# Reading a Minibinder Interface on a Bacillales Sigma Factor

## The target and its site

The target is an RNA polymerase ECF-type sigma factor from Bacillales; the sequence used may be one domain of it. Sigma factors guide RNA polymerase to the promoters where transcription begins. Every structure and every outcome described here was computed, and nothing was measured at the bench.

Target sequence: MKEENVKPWLFRMRQGEEEAFQEVYRATRTYAYNLIYFLAPHKQDVDDMMSEVYVELIRSIDRYDVEQPFIPWFNGLIVRQVRNWNRSIWRRFRLLERVKEKGYEAPVAGMEDKLGAISDELEVIPAVEKLSFKLKEIVVLRYYQNCSLEEIAAILQIPLGTVKSRHHLAMKKLREHFEHRINPEEASFHVH

The site was built mostly from target helices. One stretch, E18 to R29, mixed the aromatic residues F21 and Y25 with the positive charges R26 and R29. Another, D48 to R59, set the acids D48 and E52 near the nonpolar residues M50, Y54, V55 and I58. A loop from Y104 to V108 lay at the edge.

The binder was a minibinder of 94 residues. Its helix 1 supplied most of the starting contacts, and its helix 2 added a smaller, largely nonpolar patch.

Starting binder: DEEIKRFRRRVEREIAKGYLQLADFVEALKESPPSEAIKELAALGSRIGFKLLKSLKSMAKNADELTEESLDEYARQHDKYIEEFRAAKAEVER

Predicted complex (target, then binder):
């Protein structure tokens, strides 16, 4: 997705032109889907999160400063919607946990039965999925969206020092994950 | 008051979902040489998509004035538009 493919339509979209919205959607949909997909803890929610993003785009486009790059602004919008979605799911999980505590069933022993079914699956759940959301958003923006740490700080509206420390911790956790599952990877990381 | 906000967000999500699905469908039709029936279906999909976007814009503009009754009307109108498209699509697929 390129700024030049989106910016011509943003002013017209603010004026309420439906065709402009279609062009913005066309230019952004794959980008938004991929970012949401990597951020979402439950992949079945991605389509609903896409809907939430574009509702919020409609609501908030008047607040977008046309003198600023759209893509960083849109990244921040996406991450905030995914974060809000996850917070809503977490609240719902706490309610379900109260119900399940009364109807508690089997312990974790059922995971051993799944090891046989997983042994033929060469696909490993990405180590990124095991990261907390605060660490995951740093990694996804850095390596999937190719954002600099400075850009990530602006997108997430947090201090650059916080971004650097979360990035360092995320890399440490990823390195530990790979050392446990496959041969140790290179100990040196490049921030690049 | 929180119930109305949750109901509004659910209705908005469903309308946006319908729009995104129609927009994706119309875009996919442009990748193949379509029959006349498929061209008419794509035109219908675009028209319904515009109506769904108009509903989303209206809901955003009037967010503080939305009631359970007005949200029900937005939801009913959405369902009617989606059923109109589904019926047309089923007819083309026969």
């Amino acid at each position: 997705m390129k700024e030049e493919n989106v910016k011509p339509w943003l002013f017209r979209m603010r004026q309420g032109e439906e065709e402009a919205f279609q062009e913005v959607y066309r230019a952004t949909r794959t980008y938004a889907y991929n970012l949401i997909y990597f951020l979402a803890p439950h992949k079945q929610d991605v389509d609903d999160m896409m809907s939430e993003v574009y509702v919020e785009l409609i609501r908030s486009i008047d607040r977008y400063d046309v003198e600023q790059p759209f893509i960083p602004w849109f990244n921040g919008l996406i991450v905030r919607q995914v974060r809000n979605w996850n917070r809503s799911i977490w609240r719902r999980f706490r309610l379900l946990e109260r119900v399940k505590e009364k109807g508690y069933e089997a312990p974790v022993a059922g995971m051993e039965d799944k090891l046989g079914a997983i042994s033929d699956e060469l696909e490993v759940i990405p180590a990124v999925e095991k990261l907390s959301f605060k660490l995951k958003e740093i990694v996804v923006l850095r390596y999937y969206q190719n954002c600099s740490l400075e850009e990530i700080a602006a997108i997430l509206q947090i201090p650059l020092g916080t971004v650097k420390s979360r990035h360092h911790l995320a890399m440490k956790k990823l390195r530990e994950h790979f050392e446990h599952r496959i041969n140790p990877e290179e100990a040196s990381f490049h921030v690049h | 008051d929180e119930e109305i906000k949750r109901f509004r967000r659910r209705v908005e999500r469903e309308i946006a979902k319908g729009y995104l699905q129609l927009a994706d469908f119309v875009e996919a039709l442009k990748e193949s040489p379509p029959s006349e029936a498929i061209k008419e279906l794509a035109a219908l999909g675009s028209r319904i998509g515009f109506k769904l976007l108009k509903s989303l814009k209206s809901m955003a503009k009037n967010a503080d004035e939305l009631t359970e009754e007005s949200l029900d009307e937005y939801a009913r109108q959405h369902d009617k538009y989606i059923e109109e498209f589904r019926a047309a699509k089923a007819e083309v697929e026969r």

Each mutant below was compared with the parent sequence, meaning the best design up to that point. A mutant became the new parent only if it was predicted to bind better.

## The middle of helix 1

The first mutant carried L20H, in helix 1. It was predicted to bind worse, so the parent sequence stayed as it was. L20 had rested against target Y25, M50 and Y54, a largely nonpolar surround. The model gave no reliable pose for H20, so its new contacts are unknown. A likely reason for the loss is that histidine is more polar than leucine and suits such a surface less well.

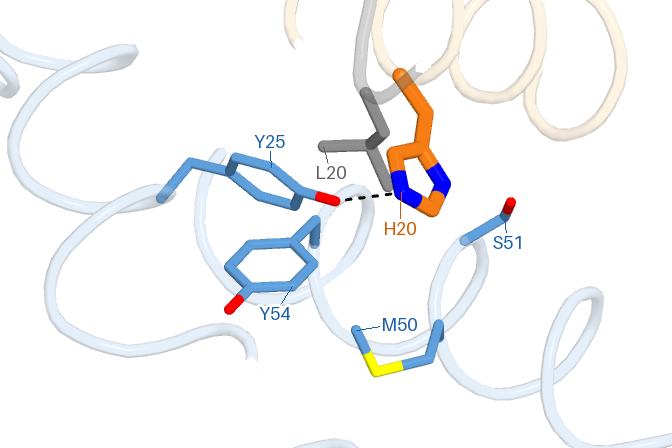
L20H in close-up, with the old side chain gray, the new one orange, and target residues Y25, M50, S51 and Y54 blue. Only one of the repeated predictions is pictured each time, with dashes for its possible hydrogen bonds; the text follows the consensus of the predictions, so the two can differ.

Next came E12D, nearer the start of the same helix. This replacement was computed to be unfavorable, and E12 was kept. E12 had paired its negative charge with target R59 while lying against target V55. Aspartate has the same charge on a shorter side chain, which may have reached these partners less well. The mutant's pose was too uncertain to check.

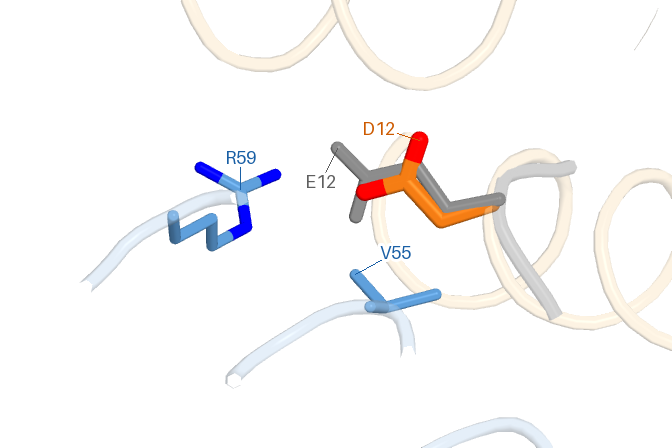
E12D beside target V55 and R59, with the mutant laid onto the parent's pose.

A28E put a negative charge further along helix 1. Predicted affinity was essentially unchanged, and the replacement was not carried forward. Neither A28 nor E28 touched the target consistently, which probably explains why the swap mattered so little.

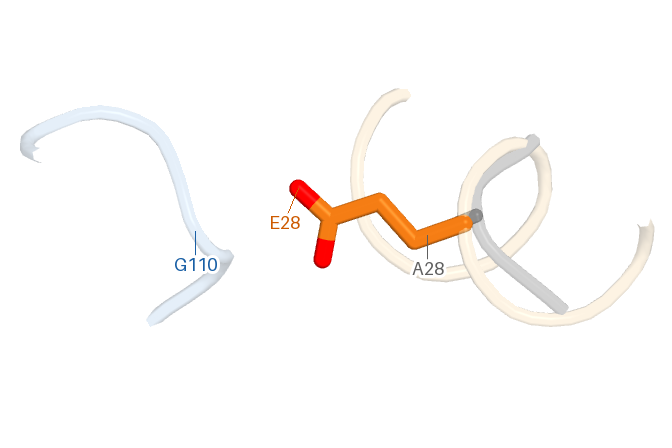
A28E near target G110, with the parent binder laid onto the mutant's pose.

## D24 and its neighbors on helix 2

The next mutant joined D24E in helix 1 to A60V in helix 2. It was a poorer predicted binder than the parent sequence, which therefore remained in place. D24 had hydrogen-bonded to target Y25, lain against it, and formed a salt bridge with target R29. A60 had made only slight contact with target I58 and R59. Glutamate kept the charge but was longer, so it may have fitted the D24 position less well. With no dependable pose and two replacements, the loss cannot be assigned to either one.

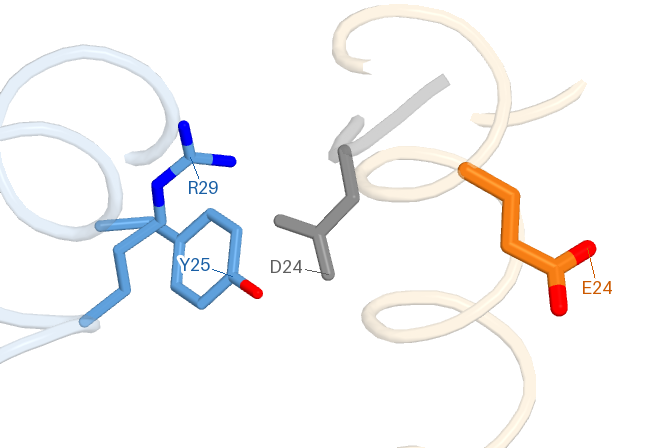
D24E beside target Y25 and R29, with the mutant laid onto the parent's pose.

D24F was then paired with L53E, on helix 2. Predicted affinity decreased, and neither replacement was kept. Phenylalanine could not replace the charge that D24 had offered target R29. L53 had sat against target E18 and F21, so a glutamate there would have brought a negative charge toward E18. Either change could plausibly have hurt, but no trustworthy pose was available to separate them.

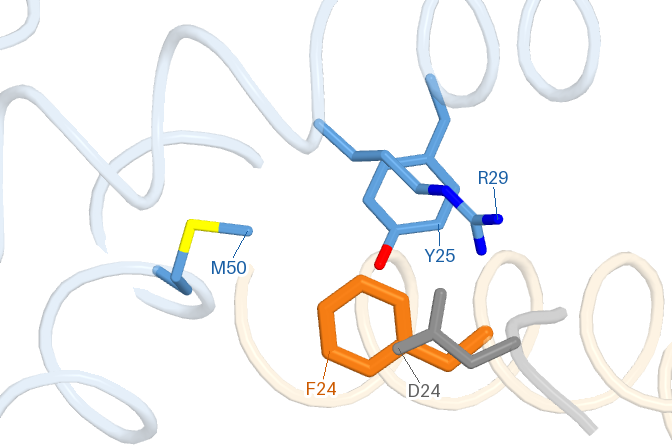
D24F with target Y25, R29 and M50, with the mutant laid onto the parent's pose.

## Y19 and A60, on two helices

Y19A in helix 1 was combined with A60Q in helix 2. This mutant was predicted to bind far better and became the new parent sequence. Y19 had lain against target F21, and A19 lost that contact. Q60, by contrast, used its side chain to hydrogen-bond to the backbone of target V55 and R59, and it also rested against R59. A60 had barely reached this area.

The whole pose moved as well. L20 gained contact with target F21, V26 met target Q22, and the backbone of A23 hydrogen-bonded to Q22. Glutamine's polar side chain probably helped, but the two replacements were never separated, so neither can take the credit alone.

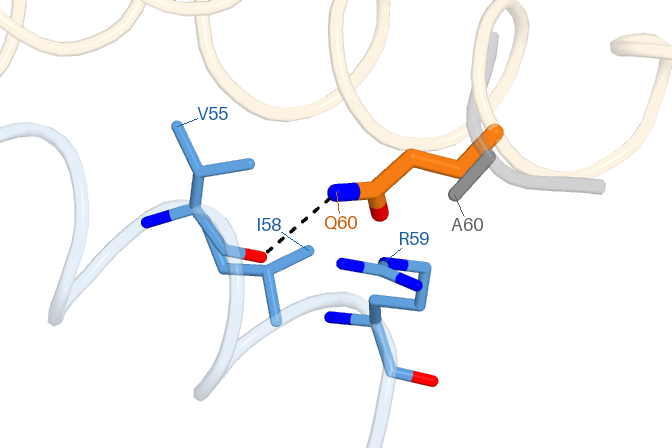
A60Q beside target V55, I58 and R59, with the old binder laid onto the new pose.

## Nonpolar and charged positions of helix 1

L20A and D24I were tried together. The pair was computed to be strongly unfavorable, and the parent sequence was retained. L20 now lay among target F21, Y25, M50 and Y54, while D24 still bonded to Y25 and paired with R29. Alanine offered far less nonpolar surface, and isoleucine carried no charge. Both losses may have counted, though the mutant had no pose firm enough to show their shares.

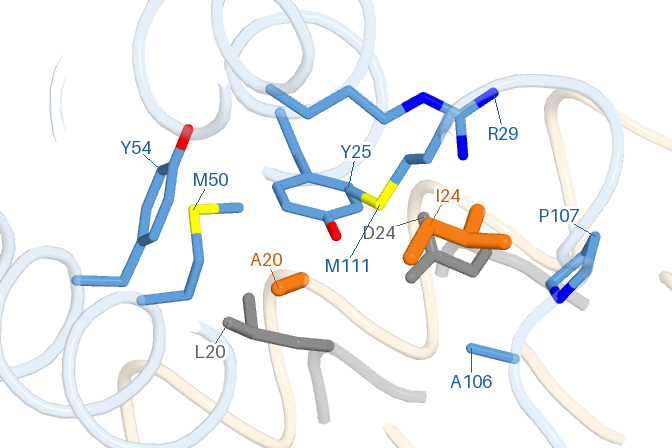
L20A and D24I with target Y25, R29, M50, Y54, A106, P107 and M111, with the mutant laid onto the parent's pose.

Another double mutant held R13Q and E27K. It was predicted to bind far worse and was set aside. R13 had formed a salt bridge with target E52 and lain near D48 and W85. E27 had paired with target R26, hydrogen-bonded to Q22, and rested against R29. Glutamine removed a positive charge facing acids, and lysine placed one among arginines, so lost attraction and new repulsion are both likely. Their separate effects remain unknown.

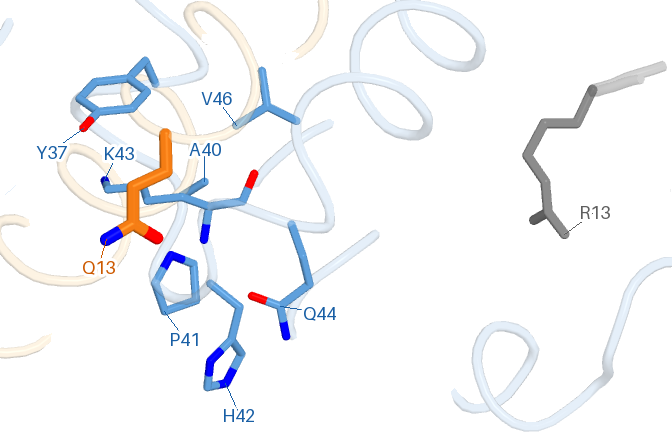
R13Q with target Y37, A40, P41, H42, K43, Q44 and V46, with the mutant laid onto the parent's pose.

E14F changed a helix 1 residue with no consistent target contact. Even so, it was predicted to be severely damaging, and E14 stayed. The contacts do not explain this result: E14 had no clear partner to lose, and the pose of F14 was not reliable.

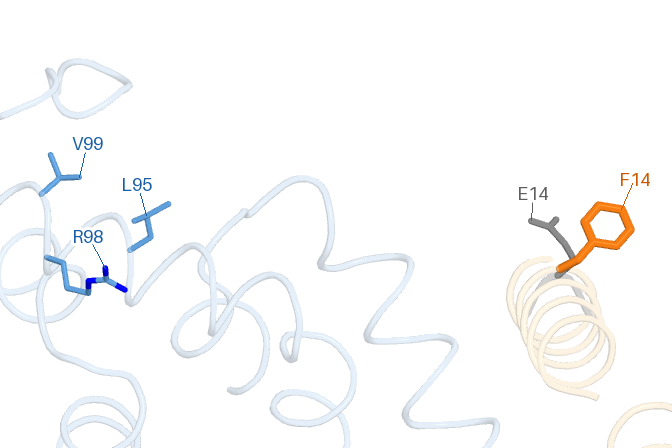
E14F with target L95, R98 and V99.

## The far end of helix 2

L56S and Q60Y both altered helix 2. Together they made a much poorer predicted binder, so L56 and Q60 were kept. L56 had rested against target V55, and Q60 had hydrogen-bonded to the backbone of V55 and R59. Serine gave up nonpolar surface, and tyrosine replaced glutamine's amide with a bulky aromatic ring. Either could account for some of the loss, but the model offered no clear view of the new contacts.

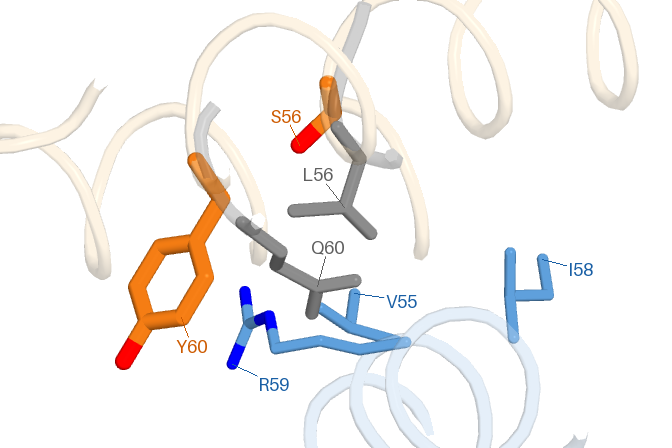
L56S and Q60Y beside target V55, I58 and R59.

## Helix 1, from its start to its loop-facing side

R6E was joined to L20F, both in helix 1. Predicted affinity decreased sharply, and the parent sequence was left unchanged. R6 had no consistent partner on the target, whereas L20 touched F21, Y25, M50 and Y54. Phenylalanine is nonpolar too, but its larger ring may not have fitted the space leucine filled. The charge reversal at position 6 could also have contributed, and the uncertain pose leaves the question open.

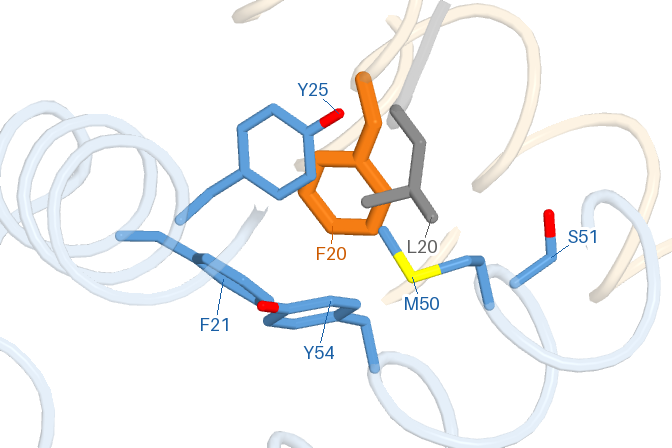
L20F with target F21, Y25, M50, S51 and Y54.

The next mutant combined L22M and K30Y. It was predicted to be much the weaker binder, and neither replacement went forward. L22 had no steady contact, while K30 sat near target R26, another positive charge. Removing that lysine might have been expected to relieve repulsion, yet the pair lost heavily. The known contacts do not say why, and the mutant's pose was unreliable.

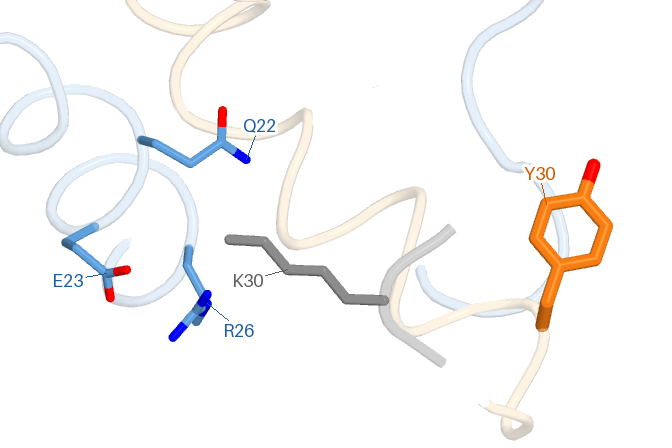
K30Y beside target Q22, E23 and R26, with the mutant laid onto the parent's pose.

F25Y added a hydroxyl group to an aromatic residue in helix 1. The mutant was a better predicted binder, and binder Y25 entered the parent sequence. Neither the old nor the new side chain held a consistent target contact in this comparison, so the contacts leave the gain unexplained.

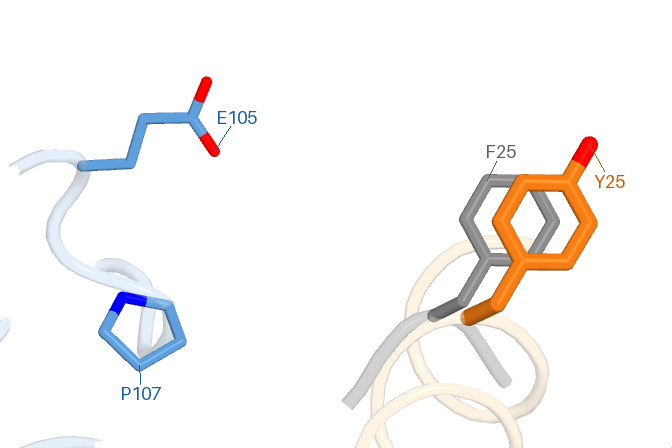
F25Y near target E105 and P107.

## Around target Y25 and Q22

D24I was now tested alone. It was predicted to bind far worse, and D24 was retained. The aspartate had hydrogen-bonded to target Y25 and paired with target R29. In the mutant's different pose, I24 lay instead against target V124, V128, V139 and Y143. An uncharged, nonpolar side chain could not pair with R29, which probably contributed to the loss of the original arrangement.

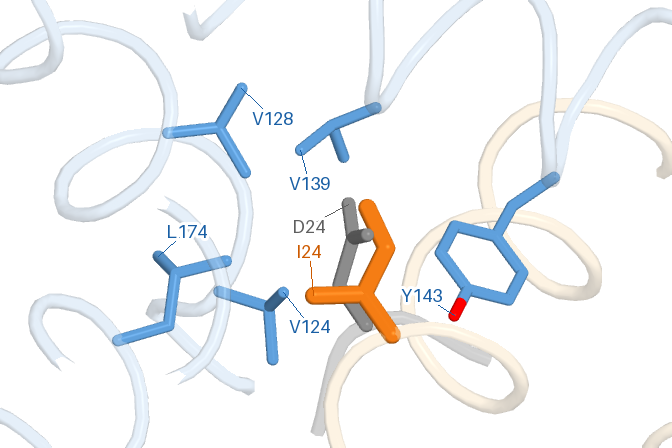
D24I with target V124, V128, V139, Y143 and L174, with the old binder laid onto the new pose.

A23F enlarged a small residue one position earlier. This replacement was computed to be favorable and was carried into the new parent sequence. A23 had touched target Y25 and hydrogen-bonded to Q22 through its own backbone. F23 gave up that bond but lay against target F21, Q22 and Y25, so its larger aromatic surface probably suited this patch.

The pose shifted too. S46 gained a hydrogen bond to Q22, and F50 reached E19 and Q22. In exchange, L20 lost contact with M50, V26 moved off Q22, and E27 lost its hydrogen bond to Q22.

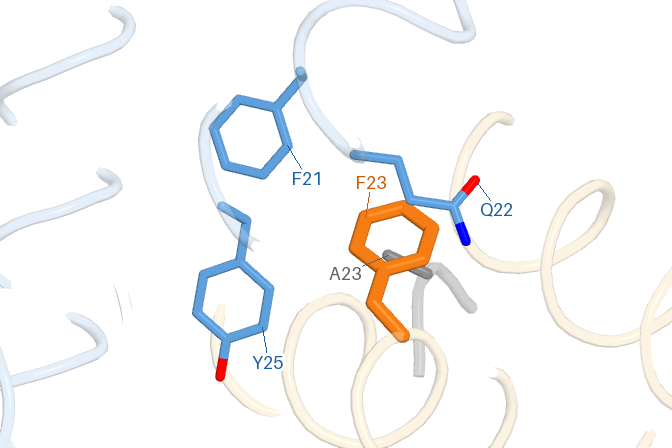
A23F beside target F21, Q22 and Y25.

E27W followed, further along helix 1. It was predicted to bind worse, so E27 remained. W27 still lay against target R26 and R29, but the salt bridge between E27 and R26 was gone. S46 also lost its hydrogen bond to Q22 as the pose shifted. Tryptophan's large surface apparently did not make up for the missing negative charge.

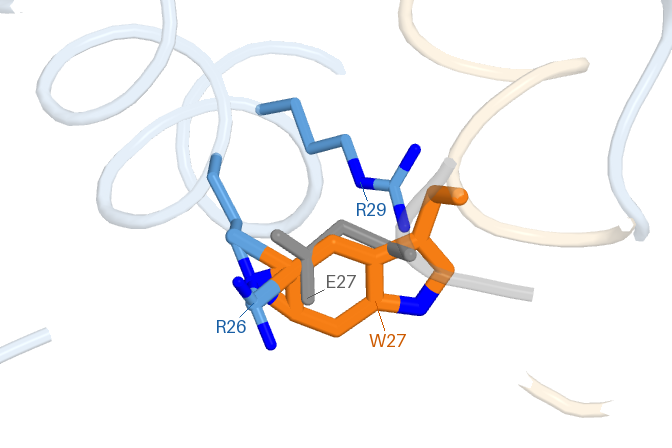
E27W beside target R26 and R29.

## The edges of helix 1

L22I exchanged one nonpolar side chain for another of equal size. It was predicted to be tolerated, with almost no difference in affinity, and L22 was kept. L22 had only grazed target V108, and I22 held no steady contact despite a small rearrangement of the pose. So little was at stake here that a neutral result seems reasonable.

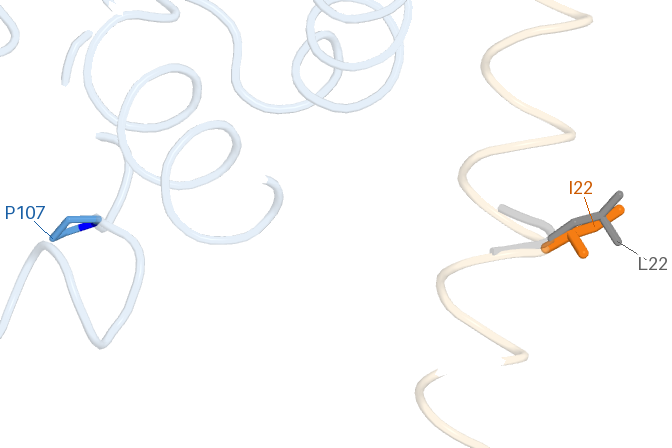
L22I near target P107.

R9P replaced a charged residue near the start of helix 1. Predicted affinity was about the same, and the parent sequence kept R9. R9 had formed a salt bridge with target E52, while P9 hardly met it. Losing the bridge might have been expected to cost more; perhaps R13, which also paired with E52, made R9 less necessary.

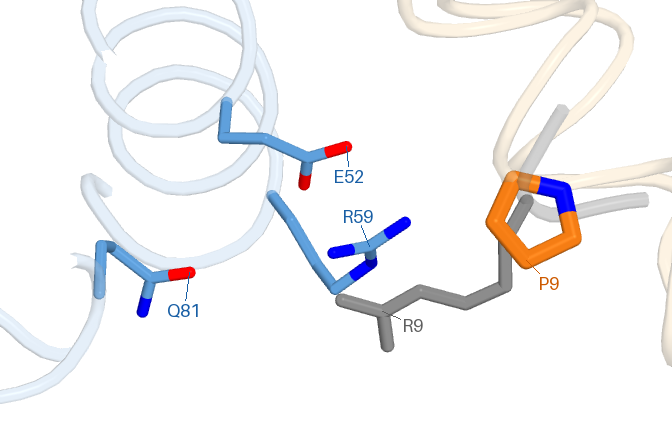
R9P with target E52, R59 and Q81.

## The resulting complex

The best design of the run carried Y19A, A23F, F25Y and A60Q. It was predicted to bind far better than the starting binder, and its modelled interface was confident.

Final binder: DEEIKRFRRRVEREIAKGALQLFDYVEALKESPPSEAIKELAALGSRIGFKLLKSLKSMQKNADELTEESLDEYARQHDKYIEEFRAAKAEVER

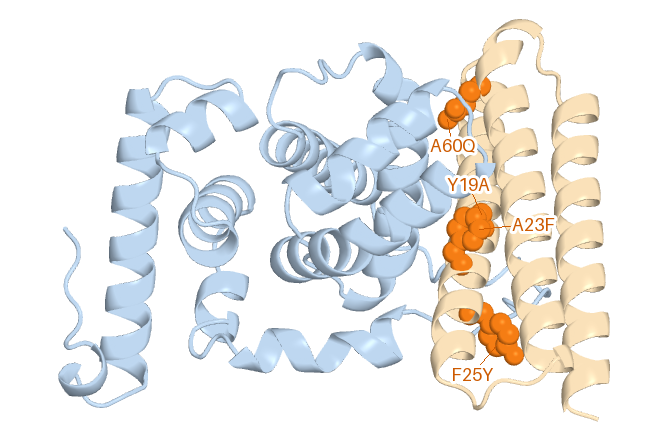
The whole final complex, with the target pale blue, the binder pale orange, and the side chains that differ from the start shown as orange spheres.

## What this target wants from a binder

The predictions favor a helix that alternates charged and nonpolar side chains to match the target. At position 20, leucine suits the patch around target F21, Y25 and Y54. Histidine alone was worse, and alanine and phenylalanine each failed in company with another replacement. Position 23 favors a large aromatic side chain against F21, Q22 and Y25.

Charge needs the right sign and probably the right length. Aspartate at 24 faces target R29, and isoleucine alone was strongly unfavorable there. Glutamate at 12 serves R59 better than aspartate did, and glutamate at 27 serves R26 better than tryptophan did. R13 faces D48 and E52, but its importance is less certain because R13Q was tried only alongside E27K.

On helix 2, the predictions favor nonpolar residues at 53 and 56 and glutamine at 60, though every test there was part of a pair. Y19A likewise has no separate verdict.

Some positions appear forgiving: A28E, L22I and R9P changed little. Weak contact is no guarantee of freedom, however, since E14F was severely damaging and F25Y helped, both without a clear explanation. The predictions advise against removing charges that face opposite charges, placing an acid near E18 or a base near R26, and trimming the nonpolar side chains that fill the center of the site.